Student: The target is the catalytic domain of YqjB, a putative L,D-transpeptidase from Bacillus subtilis: PYVIVNKRTNELAVILDNKVEGVYSVATGKTDDLTPEGEFSVTVKAENPYYRKKNIEGGSPDNPLGARWIGFDAKGTDGRIYGIHGTNREESVGKFVSNGCIRMHNDEVVHLFQTIPVGTRVLIT

The starting design is a 78-residue minibinder: RRRRRRRRRERLLEVRVEGDDSSRAAKARLLTRAFERAREEARRRGFAPFDLSDIASFSIRNENGKVVVTLRVRVYPA

Predicted starting complex, target first:
Amino acid sequence: PYVIVNKRTNELAVILDNKVEGVYSVATGKTDDLTPEGEFSVTVKAENPYYRKKNIEGGSPDNPLGARWIGFDAKGTDGRIYGIHGTNREESVGKFVSNGCIRMHNDEVVHLFQTIPVGTRVLIT
Amino acid sequence: RRRRRRRRRERLLEVRVEGDDSSRAAKARLLTRAFERAREEARRRGFAPFDLSDIASFSIRNENGKVVVTLRVRVYPA
């Protein structure tokens, strides 16, 4: 599979077997430089991720990562810093509001999580 | 200090497709159509087949009441 994110339109496309499986609204970085551009690989996947910065349990309505974490290796990181994830603020999807990660609606990131394995390539333009 | 030859044969192939339906499913079908047209255009113009790693960018925009998908792909002569 292949994932493409367009930061200018806040859209994410998923490609399977030469067909586009879906196009999804996302939130990306507040400024252009926050969400890294380039081609990366998914390295980490977690269900109901723990939010270690504030010690918020996975599955909590206060957890800003929402339902899933799909980490990728931008800027030499290991998939724990940059990722595609859910949200506890669904109204933010479609806006330039994040600190660099890519937010999706929770039901859509659950679907994406089931669709793409570790090693999936992610192009962010 | 090392210099590599530039990829002078690399070209950027651009295709556009339009539709009236702005739903998520319709946008996915339209982008799929863009990929299909890009592959056909590449073959017709004598470029080597491309794969997903050759995608340079895409955009989906509303123009004059239409949904317009633009797909850009890196291609090389066959």

How does it sit?

Tutor: All structures and outcomes here are computed, not measured. The binder's first helix lays A28, L31, T32 and F35 around target V20, while its R24 and K27 form salt bridges with target E108 and E11. Binder loop residues L52 and I55 cover target Y2, I15 and I4. On the binder's second strand, F58 rests against target I4, N6 and A13, and I60 against E11 and V23. Each variant builds on the best design so far, the template.

Student: Binder A28 touches target V20 and G22, and T32 hydrogen-bonds to the V20 backbone. Does A to W at position 28, with T to Q at 32, reduce affinity?

Tutor: Yes, predicted affinity falls sharply. No reliable pose emerges. Tryptophan probably cannot fit where alanine sits, though losing threonine's bond could also matter.

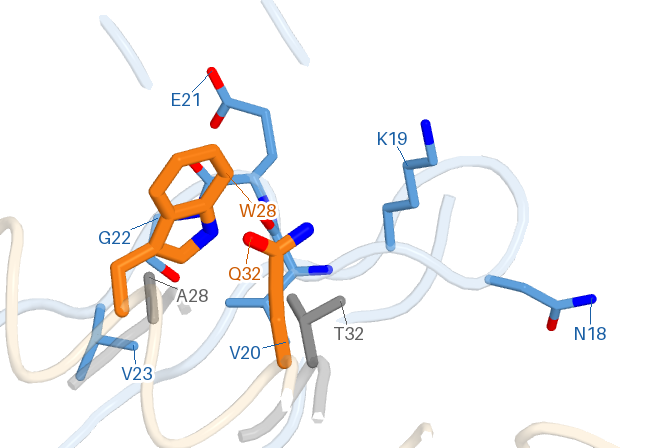
A to W at 28 and T to Q at 32, old side chains gray and new orange, with target N18 through V23 in blue. The close-ups each come from a single predicted structure, whose polar contacts are dashed; the text goes by what most predictions agree on, which may be fewer bonds.

Student: Binder R24 lies against target V23 and Y24 while pairing with E108, and S53 grazes target Y2, E39 and R121. How would R to I at position 24, with S to H at 53, change the interaction?

Tutor: It would weaken it, as modelled. I24 keeps only target V23, and H53 meets target R121. The lost salt bridge is a plausible cause, but the helix also loses other contacts.

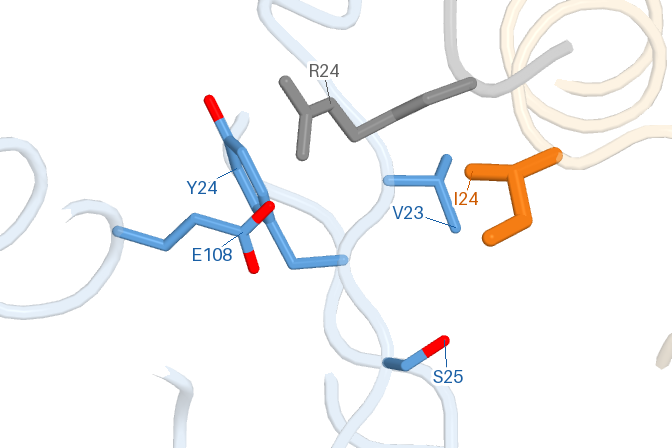
R to I at 24, beside target V23, Y24 and E108.

Student: Binder A26, in the helix, and G46, in a loop, make no lasting target contact. Does binding survive A to G at position 26 and G to P at 46 intact?

Tutor: No, it is predicted to weaken. Neither new residue engages the target, but binder R24 slips off target V23 and Y24. Altered backbone flexibility may shift the helix.

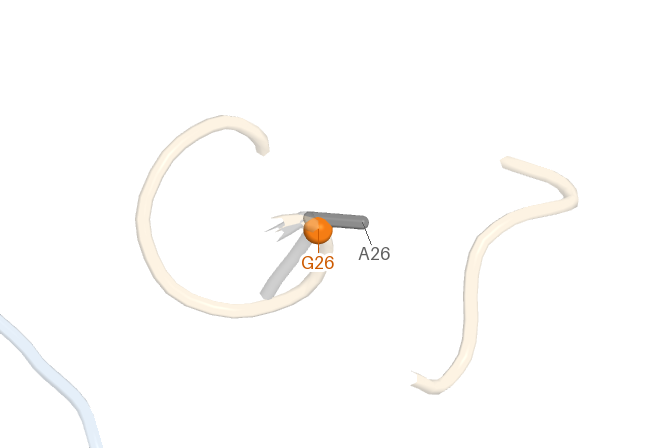
A to G at 26, with no target residue nearby.

Student: Is it true that A to G at position 26 alone, away from the target, would leave binding unaffected?

Tutor: Yes, essentially unaffected in the prediction. G26 makes no contact, and a few contacts elsewhere lapse. That suggests the previous loss comes from the proline or the combination.

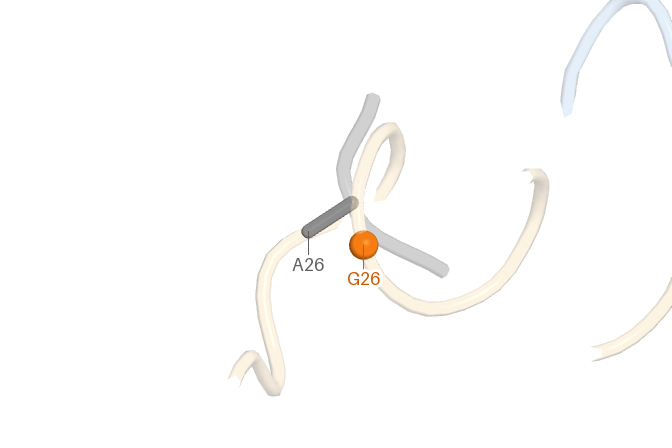
A to G at 26 alone, with no target residue in range.

Student: Binder loop residue D51 has no stable target contact either. Does D to E at position 51 reduce affinity?

Tutor: No, it raises predicted affinity, and this variant becomes the template. E51 also stays clear of the target, so the contacts don't explain the gain.

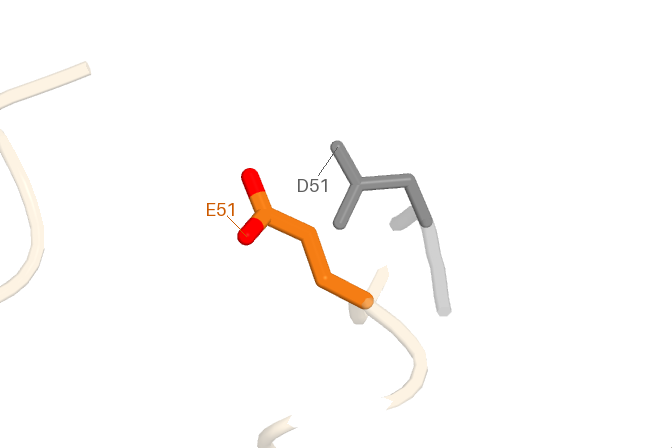
D to E at 51, with no target residue close by.

Student: Binder S53 skims target Y2 and E39, and I60 leans on target E11 and V23. How would S to F at position 53, with I to Q at 60, change the interaction?

Tutor: It would weaken it greatly, by the prediction. F53 only brushes the target. Q60 makes a backbone hydrogen bond to target E11 but loses isoleucine's packing. A polar side chain probably suits the V23 surface poorly, though neither edit is isolated.

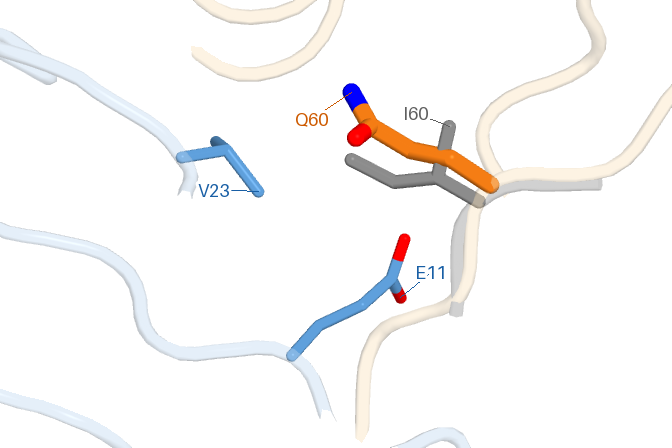
I to Q at 60, beside target E11 and V23.

Student: Binder R6 sits in a loop off the interface, while R24 contacts target V23, Y24 and E108. Does binding survive R to N at position 6 and R to K at 24 intact?

Tutor: Yes, and it is predicted to improve, so both edits join the template. Binder N6 makes no contact, and K24 keeps just the salt bridge to target E108. Alongside the isoleucine variant, this hints that charge matters more than packing here, although position 6 may contribute.

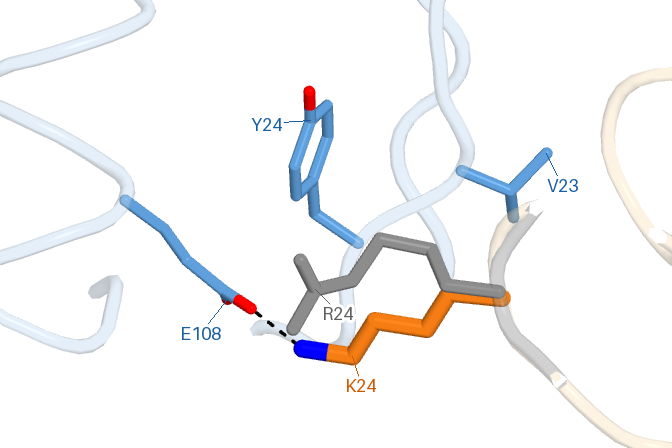
R to K at 24, beside target V23, Y24 and E108.

Student: Binder helix residues A26 and E40 don't engage the target. Is it true that A to G at position 26, with E to R at 40, would leave binding unaffected?

Tutor: Yes, computed binding is about the same. Both remain off the interface, which may be why even a charge reversal is tolerated. The template stays.

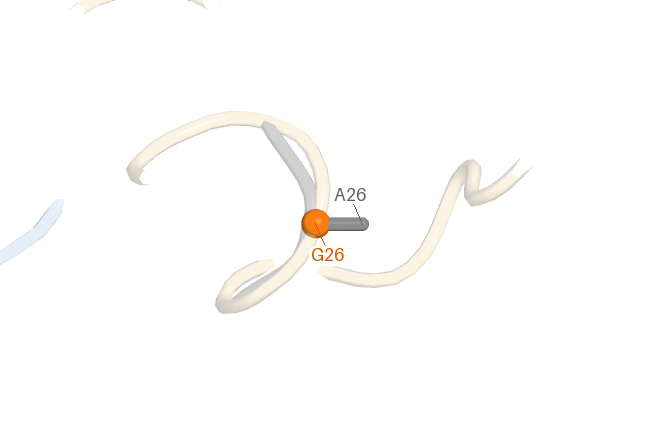
A to G at 26, with no target residue near enough to draw.

Student: Binder S59, on the second strand, lightly touches target N6, T9 and E11. Does S to H at position 59 reduce affinity?

Tutor: No, it leaves predicted affinity as is, and isn't kept. H59 settles against target T9, but binder I60 loses its contacts with target E11, perhaps offsetting that.

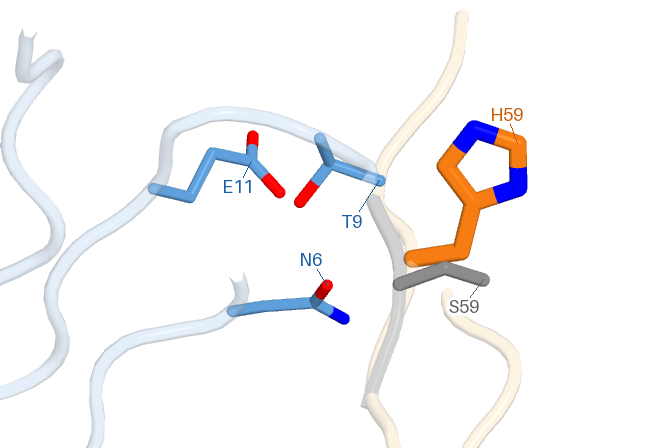
S to H at 59, beside target N6, T9 and E11.

Student: Binder V69, on the third strand, has no regular target partner. How would V to A at position 69 change the interaction?

Tutor: It would strengthen it, as modelled, giving a new template. A69 makes no contact, but binder F58 now reaches target L12, while A28 and I60 shed some packing. The fold may settle differently, but the contacts give no clear explanation.

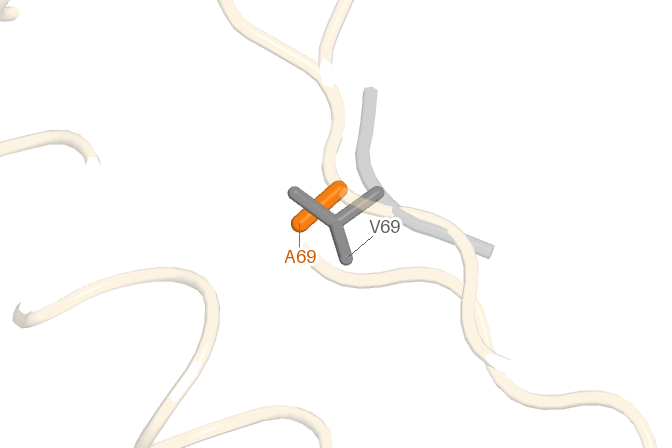
V to A at 69, with no target residue nearby.

Student: In this template, neither binder K27 nor loop residue A48 holds a target contact. Does binding survive K to E at position 27 and A to L at 48 intact?

Tutor: Yes, intact in the prediction, and the template is unchanged. Neither new residue engages the target, so the starting salt bridge from K27 to target E11 looks dispensable.

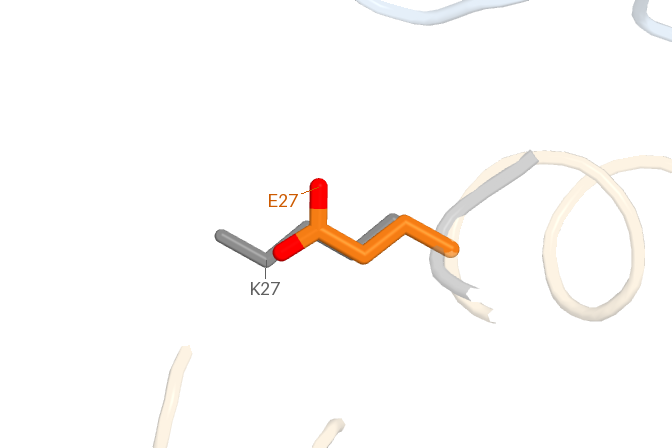
K to E at 27, with no target residue in range.

Student: Binder I55 rests on target I4, and S59 grazes target T9 and E11. Is it true that I to V at position 55, with S to H at 59, would leave binding unaffected?

Tutor: No, predicted binding would rise slightly, and both edits enter the template. V55 still covers target I4, and H59 meets target T9. Since histidine alone is neutral on an earlier template, the smaller valine may be what helps.

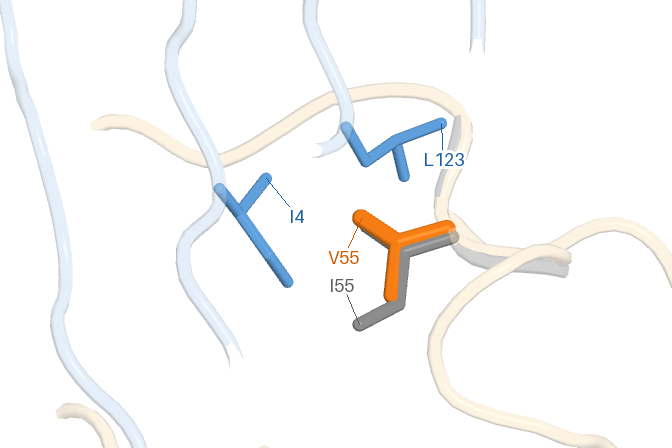
I to V at 55, beside target I4 and L123.

Student: Binder loop residue D20 is off the interface, while I60 touches target V23 and makes a backbone hydrogen bond to E11. Does D to P at position 20, with I to V at 60, reduce affinity?

Tutor: No, expected affinity holds, and the template stays. V60 keeps the bond but loses target V23. New contacts, from binder K24 to target Y24 and binder H59 to target E11, may compensate.

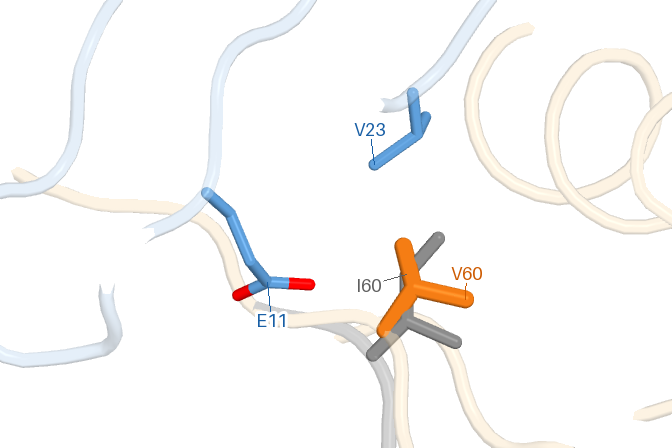
I to V at 60, beside target E11 and V23.

Student: Binder H59 lies against target T9, and R74, on the third strand, has no target partner. How would H to S at position 59, with R to Y at 74, change the interaction?

Tutor: It likely wouldn't change it, by the prediction, so neither edit is kept. S59 only skims target T9 and E11, and Y74 makes no contact. Histidine's packing again seems to add little.

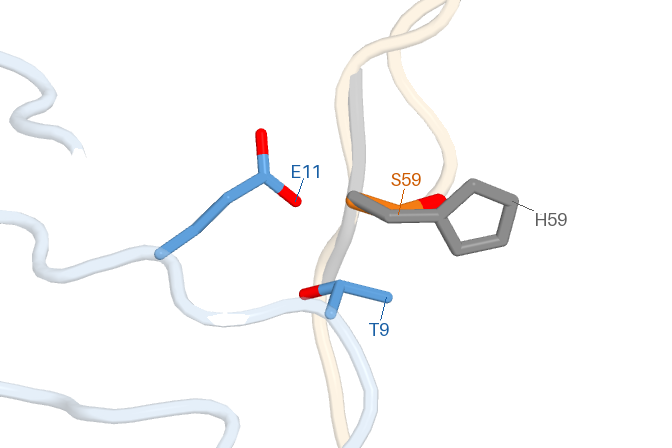
H to S at 59, beside target T9 and E11.

Student: Binder K24 pairs with target E108. Binder F58 nestles among target I4, N6, E11, L12 and A13, with a backbone hydrogen bond to N6. Does binding survive K to H at position 24 and F to R at 58 intact?

Tutor: No, predicted binding weakens drastically, with no dependable pose. Arginine probably puts a charge into a largely nonpolar site, and mostly neutral histidine would give up the salt bridge. Either could contribute.

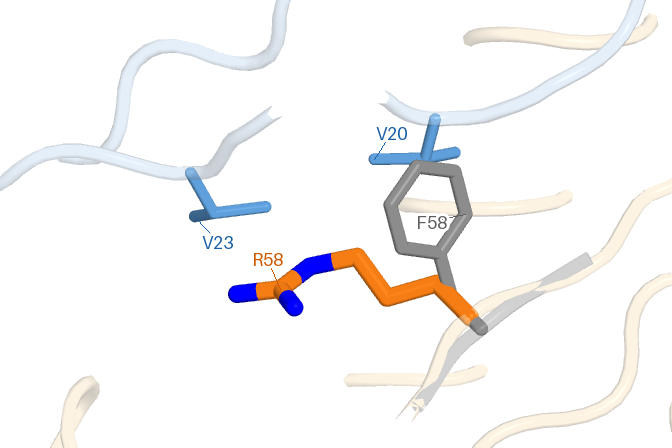
F to R at 58, with the old binder laid onto the new pose, near target V20 and V23.

Student: Which design is best overall?

Tutor: The current template, predicted to bind far better than the start. It carries R to N at 6, R to K at 24, D to E at 51, I to V at 55, S to H at 59 and V to A at 69: RRRRRNRRRERLLEVRVEGDDSSKAAKARLLTRAFERAREEARRRGFAPFELSDVASFHIRNENGKVVATLRVRVYPA

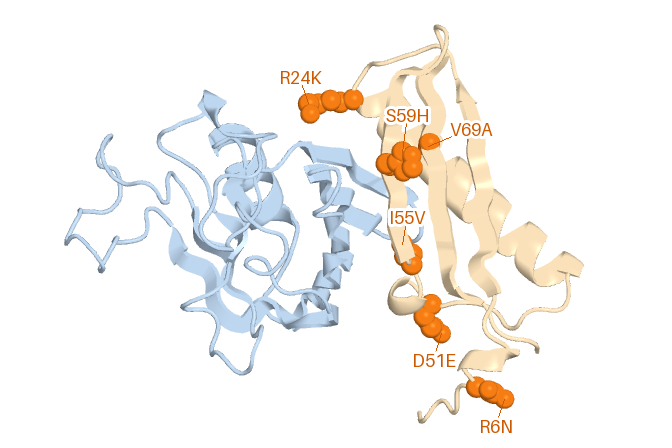
The final complex, target pale blue and binder pale orange, with side chains that differ from the start as orange spheres.

Student: What does this target want from a binder?

Tutor: The predictions favor nonpolar cover for its strands, secured by backbone hydrogen bonds. On the binder, that means an aromatic F58 over target I4, L12 and A13, aliphatic residues at 52 and 55, and isoleucine or valine at 60. Around target V20, they favor a small A28, hydrophobic L31 and F35, and a hydrogen-bonding T32, with a positive charge at binder position 24 facing target E108. Binder position 59 accepts serine or histidine, and edits off the interface, at 51 and 69, can help.

They disfavor bulk at binder positions 28 and 32, polar or charged side chains at 58 and 60, a neutral residue at 24 and proline at 46, though each warning rests on paired edits.